Designing a minibinder against Mini-ribonuclease 3

The target was Mini-ribonuclease 3 from Eubacteriales, a member of a family of compact RNA-cutting enzymes. The sequence used may represent one domain of the protein.

Target sequence: MAQSVSETTDIAARLTRVYAPEEARRLNPLTLAYIGDAVYSDYIRRYLIARGLQNVNHLTRLAARYVRASAQAAAIRQLLPMLTEPEQDLVRRGRNTKSIPPKHADKMDYRYATGLEALFGYLNLTGDTARERELMGRAIRATEAVWKKPS

Starting minibinder, 92 residues long: QSEAERELESMRQVLADLQRRAEALAASGGASKEEFSRFAEEVISQVWRFFERRSRLRAAAERSGDGEFERRLAAALLEIAERFIRIFRILD

Here is the predicted structure of the unmutated complex.
Amino acid sequence: MAQSVSETTDIAARLTRVYAPEEARRLNPLTLAYIGDAVYSDYIRRYLIARGLQNVNHLTRLAARYVRASAQAAAIRQLLPMLTEPEQDLVRRGRNTKSIPPKHADKMDYRYATGLEALFGYLNLTGDTARERELMGRAIRATEAVWKKPS
Amino acid sequence: QSEAERELESMRQVLADLQRRAEALAASGGASKEEFSRFAEEVISQVWRFFERRSRLRAAAERSGDGEFERRLAAALLEIAERFIRIFRILD
């Protein structure tokens, strides 16, 4: 077997690295939101496929309704009061980043969506899968509840 | 302990006021998106104040060494958190 596999093994270790909570909290909040965006989107896509949706155009349109800033902001409002102190700090820090929102996005919605994504980035990198799934389930329910409210 | 109970009662009074205002806003039929957004920001501000109060109360209860008080405090803090969630459900 080739002894030059060391670099490939190093890459694999980096891909699967589990961060200590203190390490993850020291990461740039925008870096956490970067990963969290992917984590959140993956959960939504899996959820929709599991519900029997197979048409990619329908999947794309419906997934966008869950992951757009206004939907994420509504979801984080309902999660926020139940967050632990480390979790609330990540939301605060993601919300307070200096990133520039898209021109037509509500500024406060975008900031809280970033906070939500930073939280999921943190949970994913630290390997807290149980908490990640719990909060994701609540976020989905919160988003769907908004759509089903009587007018 | 009596200080903690006064703090909890103060938070419950704030919640009662917020809930009445949320219900009135939702029932008005004429409230703009800006009015809902402004009020939601006010509720969020109160959640951040709740976090600060929660942190102080938990630290004080921990220093007391009174396990029963800690359990009662935890239950009350959870109740308050759940009431905030219900208010957001009215607004969202």
């Amino acid at each position: 077997m080739a002894q030059s596999v060391s670099e490939t093994t190093d890459i694999a270790a980096r891909l699967t690295r589990v961060y200590a909570p203190e390490e993850a909290r020291r990461l740039n909040p925008l870096t956490l939101a970067y990963i969290g965006d992917a984590v959140y989107s993956d959960y939504i896509r899996r959820y929709l496929i599991a519900r029997g949706l197979q048409n990619v155009n329908h999947l794309t349109r419906l997934a966008a309704r869950y992951v757009r800033a206004s939907a994420q902001a509504a979801a984080i409002r309902q999660l926020l009061p139940m967050l632990t102190e480390p979790e609330q700090d990540l939301v605060r820090r993601g919300r307070n980043t200096k990133s520039i929102p898209p021109k037509h996005a509500d500024k406060m919605d975008y900031r809280y969506a970033t906070g939500l994504e930073a939280l999921f980035g943190y949970l994913n990198l630290t390997g807290d899968t149980a908490r990640e799934r719990e909060l994701m389930g609540r976020a989905i329910r919160a988003t769907e509840a908004v759509w089903k409210k009587p007018s | 302990q009596s200080e903690a109970e006064r703090e909890l009662e103060s938070m419950r009074q704030v919640l009662a006021d917020l809930q009445r205002r949320a219900e009135a806003l939702a029932a008005s039929g004429g409230a703009s998106k800006e009015e809902f957004s402004r009020f939601a920001e006010e509720v969020i501000s109160q959640v951040w104040r709740f976090f600060e109060r929660r942190s102080r109360l938990r630290a004080a209860a921990e220093r007391s060494g009174d396990g029963e008080f800690e359990r009662r405090l935890a239950a009350a803090l959870l109740e308050i958190a759940e009431r905030f969630i219900r208010i957001f459900r009215i607004l969202d």

The site on the target was mostly helical. Its nonpolar residues, including L80, P81 and M82, lay among charged and polar ones such as R77, Q78, E85, Q88, R92 and R95, with M108, Y112, A145, V146 and K149 contributed by later parts of the chain.

All structures were models, and computation rather than experiment decided whether a mutation helped, hurt or made no difference. Each mutant was built from the best design so far, called the baseline, and compared with it. All mutations were in the binder.

1. It seemed that E41P and D92E left predicted affinity for the target lower. Neither the starting design nor this mutant could be placed reliably on the target, so there were no contacts to compare. Binder position 41 lay in helix 2, where proline may have disturbed the backbone hydrogen bonding, while D92E lengthened the acidic residue at the chain's end. Their effects could not be separated, and the starting design remained the baseline.

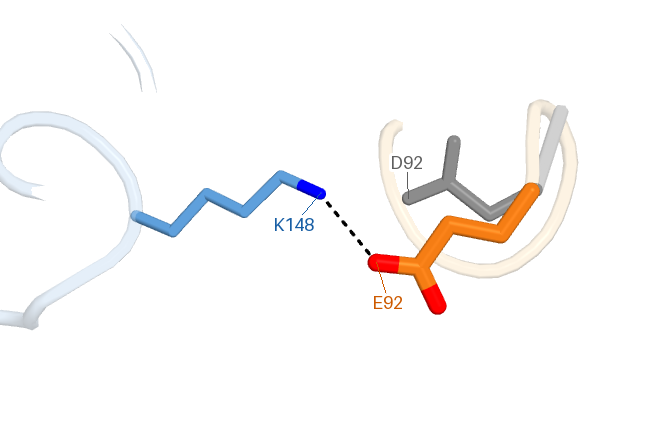
D92E near target K148, with the old binder laid onto the new pose, the old side chain in gray, the new one in orange and the target in blue. In every panel, a dashed line is a polar contact in that particular model; the text follows the consensus of the predictions, so the two can differ.

2. Provided E52K and L77F were present, the binder's hold on the target was expected to tighten. The binder now took up a well-defined position, yet neither its K52 in helix 2 nor its F77 in helix 3 touched the target consistently, so direct contacts did not explain the gain. The charge reversal or the larger hydrophobic side chain may have acted through the binder's own fold. Both mutations entered the baseline.

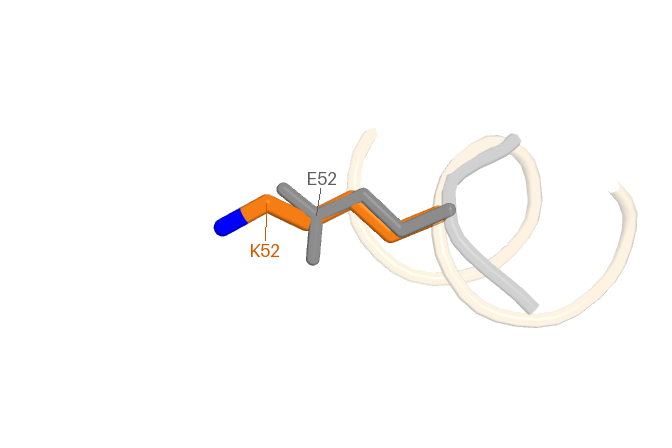
E52K in close-up, with no target residue near enough to be drawn.

3. Relative to the baseline, E41M and I44L made for a far poorer predicted binder. In binder helix 2, E41 had rested against target M108, and I44 against target R77 and Y112. The mutant had no dependable placement. Methionine removed a charge, and leucine moved the side chain's branch point away from the backbone, either of which could have spoiled the fit. Neither was kept.

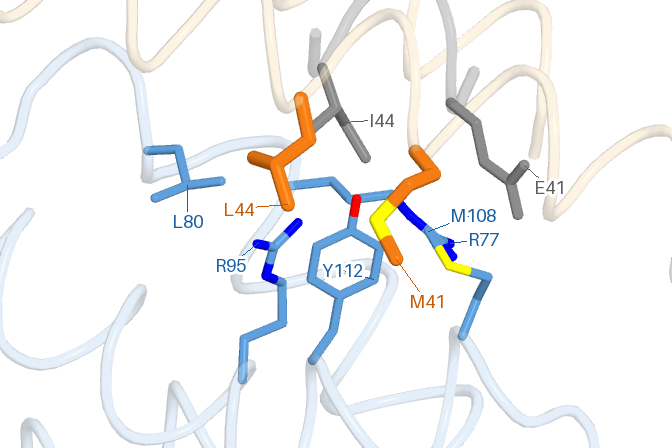
I44L and E41M beside target R77, L80, R95, M108 and Y112.

4. For A40Y with W48Y, the computed effect on binding was strongly unfavorable. Binder W48, in helix 2, had lain against target L80, Q88, R92 and R95 and formed a hydrogen bond with Y112, while binder A40 had only grazed target R77. Afterward, no clear binding arrangement emerged. Tyrosine may have covered too little of the tryptophan's surface, although the new bulk at position 40 could also have contributed. The baseline stood.

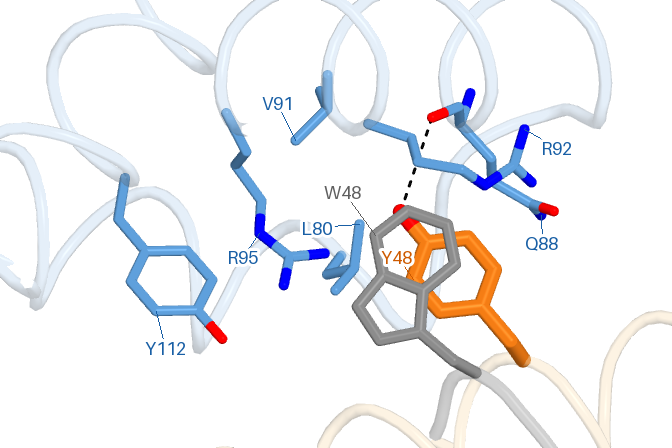
W48Y among target L80, Q88, V91, R92, R95 and Y112.

5. Summed up in a word, the prediction for A40E and W48M was worse, and by a wide margin. The binder again lacked a settled position. A flexible methionine was probably a poor substitute for the broad, flat ring that had spanned target L80 through R95. Glutamate at binder position 40 might have been expected to pair with target R77, but there was no evidence that it did. Both mutations were dropped.

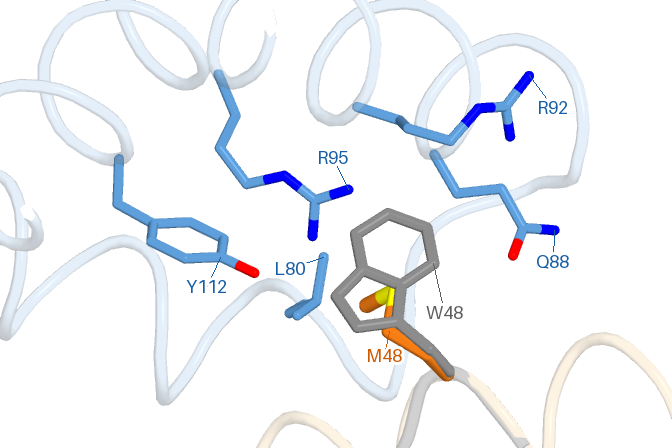
W48M laid onto the earlier design's pose, with target L80, Q88, R92, R95 and Y112.

6. Basically, F88I pushed predicted binding sharply downward. Binder F88, in helix 3, had pressed against target R77 and P81, and with isoleucine there the complex became uncertain. Because this mutation came alone, the loss could be assigned to it. An aromatic face can lie well against both arginine and proline, which suggested that the position needed phenylalanine's shape and reach as well as its hydrophobicity. F88 stayed.

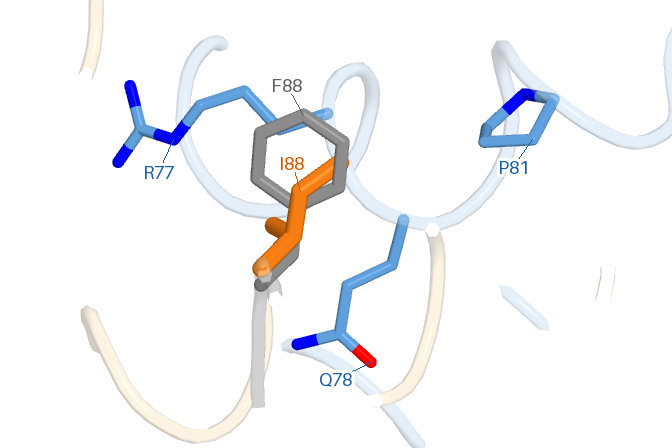
F88I laid onto the earlier design's pose, next to target R77, Q78 and P81.

7. W48F and E82K appeared to leave modelled affinity much lower. Binder E82, in helix 3, had made no lasting contact with the target, whereas W48 had been extensively engaged, and the mutant could not be positioned with any certainty. Phenylalanine kept an aromatic ring but was smaller and could not form the hydrogen bond to target Y112. That made W48F the likelier cause, though an indirect effect of E82K remained possible. The baseline was unchanged.

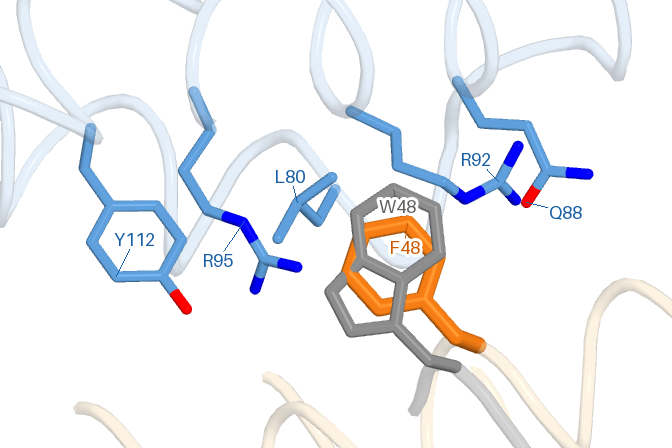
W48F facing target L80, Q88, R92, R95 and Y112.

8. With E41R and R54E in place, the binder's hold was predicted to loosen greatly. Both reversed a charge in helix 2. Binder E41 had touched target M108, and binder R54 had brushed target P81, L83, T84, E85 and Q88. The mutant gave no trustworthy contacts, but repulsion was a plausible explanation, since E54 would have sat near target E85 and R41 would have faced an arginine-rich site. Neither reversal was carried forward.

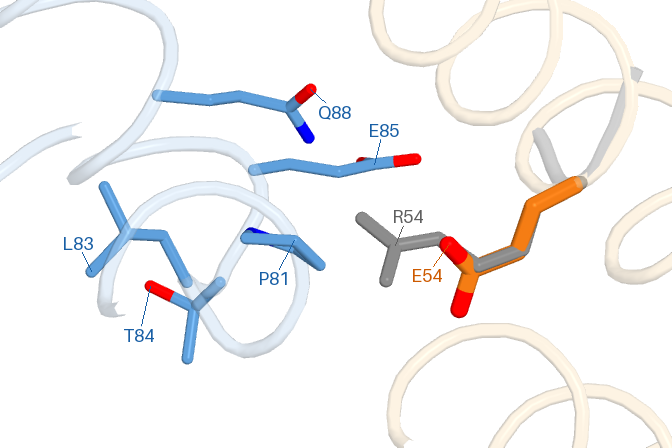
R54E laid onto the earlier design's pose, near target P81, L83, T84, E85 and Q88.

9. Compared with the baseline, V47F and F51Y produced a much weaker binder in the predictions. Binder V47 and F51, a turn apart in helix 2, had both covered target L80 and P81, with F51 also reaching Q88. After the mutations, the binder's location was unresolved. Both side chains had grown, so crowding may have kept the helix from seating on this nonpolar patch. The pair was discarded.

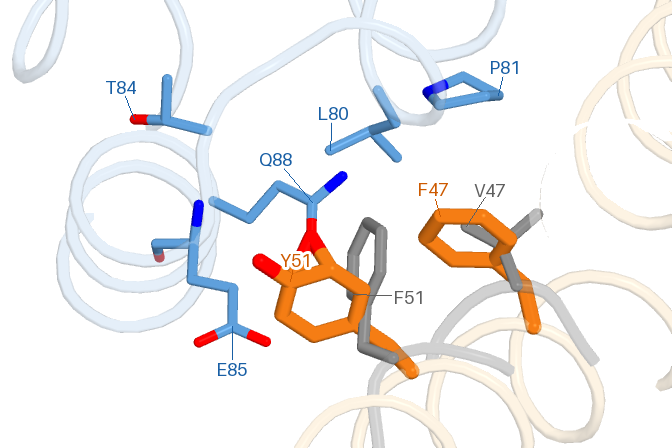
F51Y and V47F alongside target L80, P81, T84, E85 and Q88.

10. The predicted effect of W48Q with F88Y was highly unfavorable for binding. Binder W48 had occupied the surface around target Q88 and R92, and binder F88 had met target R77 and P81, but no convincing complex survived the changes. Glutamine gave up the large ring, and tyrosine added a hydroxyl that may have been hard to accommodate. The baseline stood. Every replacement of W48 had fared badly, though always alongside a second mutation.

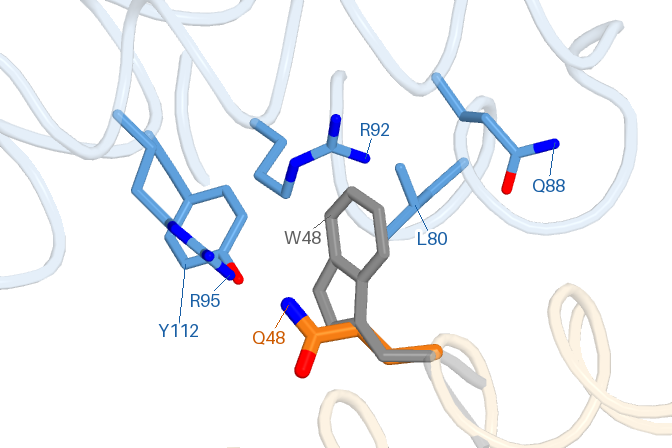
W48Q laid onto the earlier design's pose, among target L80, Q88, R92, R95 and Y112.

11. In a word, the computed verdict on A40L was better. Where alanine had only skimmed target R77, leucine settled against both R77 and M108. Over in helix 3, binder I85 and R89 also gained contact with target Q78. Leucine probably filled a gap between the methionine and the hydrocarbon stem of the arginine. Tyrosine and glutamate had been tried here only with W48 replaced, so their own merits remained unknown. A40L joined the baseline.

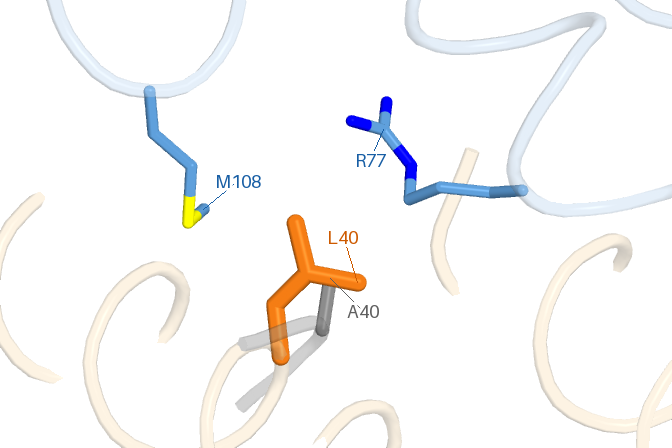
A40L beside target R77 and M108.

12. In essence, F51V and D92E drove predicted binding strongly upward. Binder F51 had contacted target L80, P81 and Q88, whereas the smaller V51 sat against E85 and Q88. Binder E92 kept the aspartate's contact with target A74 and its salt bridge to R77, and added contact with V146 and a backbone hydrogen bond to K149. Elsewhere, binder I44 reached target L80, binder A81 met target M82, and binder R54 formed a hydrogen bond to the backbone of target P81. Binder W48 lost its hydrogen bond to target Y112, suggesting that this bond was dispensable. Less bulk at position 51 may have let the helices settle closer while the longer acid extended the interface. Neither mutation could take sole credit, and D92E had also been part of the poorer first mutant. Both were carried forward.

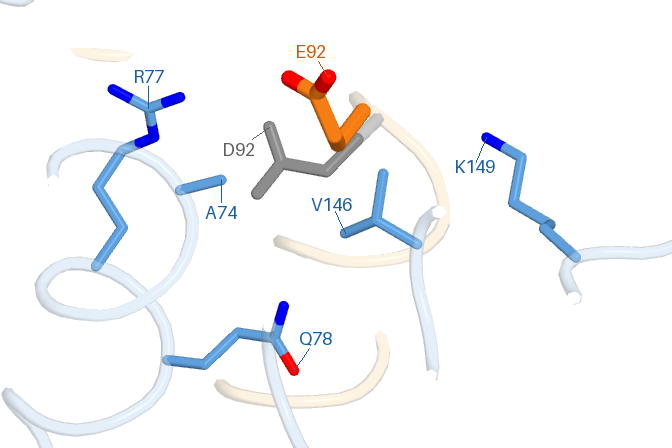
D92E with target A74, R77, Q78, V146 and K149.

13. It seemed that I44V and R89L left computed affinity higher. Binder V44 retained the contacts with target L80 and Y112 but gave up R77. In helix 3, binder L89 lost the arginine's hydrogen bond to target Q78, yet still lay against Q78 and A145, kept the backbone hydrogen bond to K149 and added V146. Binder E41 gained a salt bridge with target R95 and contact with Y112, and binder W48 gained a hydrogen bond to target Q88. Leucine plausibly suited the target's nonpolar A145 and V146, while valine preserved the branching near the backbone that I44L had removed. The two mutations entered the baseline together, their separate contributions unknown.

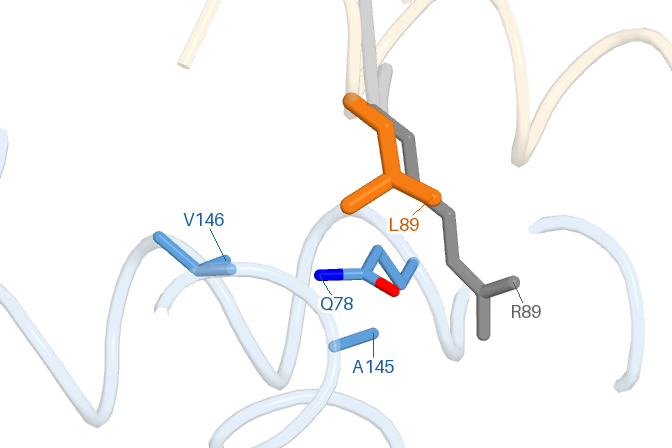
R89L next to target Q78, A145 and V146.

14. With S37D and I90E present, the binder's hold was expected to stay about the same. Binder S37, in helix 2, had had no regular partner, and D37 now leaned on target M108. Binder I90, in helix 3, had scarcely reached target K149, and E90 made a backbone hydrogen bond to it. These additions brought no clear benefit, perhaps because they did not pair either new charge in a salt bridge. The baseline was retained.

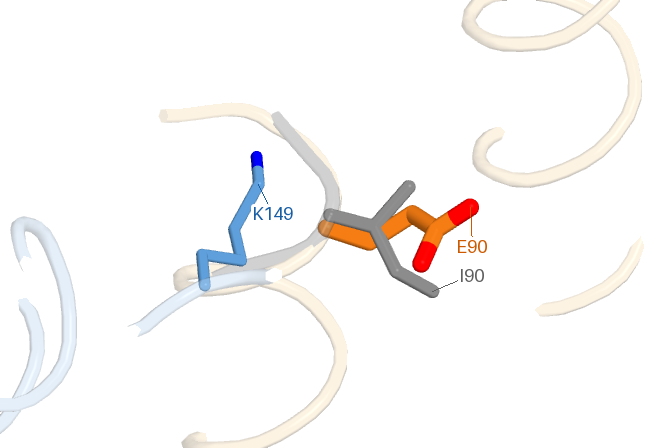
I90E near target K149.

15. Relative to the baseline, Q1S and S37D gave a roughly equivalent predicted binder. Binder position 1, in the opening loop, had no persistent target contact before or after. Unlike the unengaged S37, binder D37 this time lay close to the similarly charged target D106. Any repulsion was apparently mild or offset, and neither mutation was adopted.

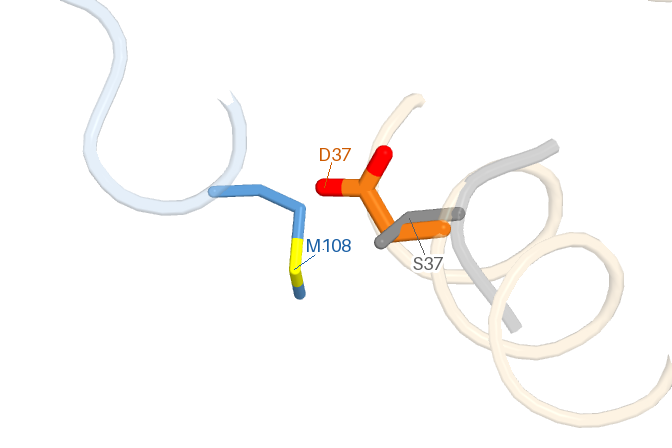
S37D near target M108.

The best design overall was mutant 13, which carried A40L, I44V, F51V, E52K, L77F, R89L and D92E. It was predicted to bind far better than the starting design, and its interface was modelled with confidence.

Final sequence: QSEAERELESMRQVLADLQRRAEALAASGGASKEEFSRFLEEVVSQVWRFVKRRSRLRAAAERSGDGEFERRLAAAFLEIAERFIRIFLILE

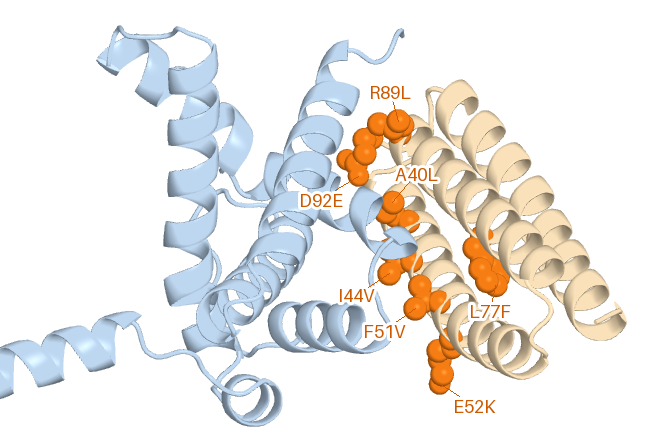
The whole final complex, with the target in pale blue, the binder in pale orange and the side chains that differ from the start as orange spheres.

The predictions favored a binder that laid two helices across target L80, P81 and M82. On binder helix 2, that meant leucine at 40 against target R77, compact valines at 44, 47 and 51, and tryptophan at 48 against target Q88 and R92. On helix 3, binder L78, A81, F84 and I85 covered target Q78, P81 and M82, with phenylalanine at 88 against target R77 and Q78, and leucine at 89 reaching target A145 and V146. Of these choices, only L40 and F88 were tested by single mutations.

Around that hydrophobic center, the favored design matched the target's charges, pairing binder K33 with target D106, binder E41 with target R95 and binder E92 with target R77, while binder R54 formed hydrogen bonds to the target backbone at P81 and L83. The predictions argued against trading the ring at binder position 88 for isoleucine. With the caution due to paired mutations, they also argued against replacing W48, enlarging positions 47 and 51, putting proline in helix 2, or reversing the charges at 41 and 54.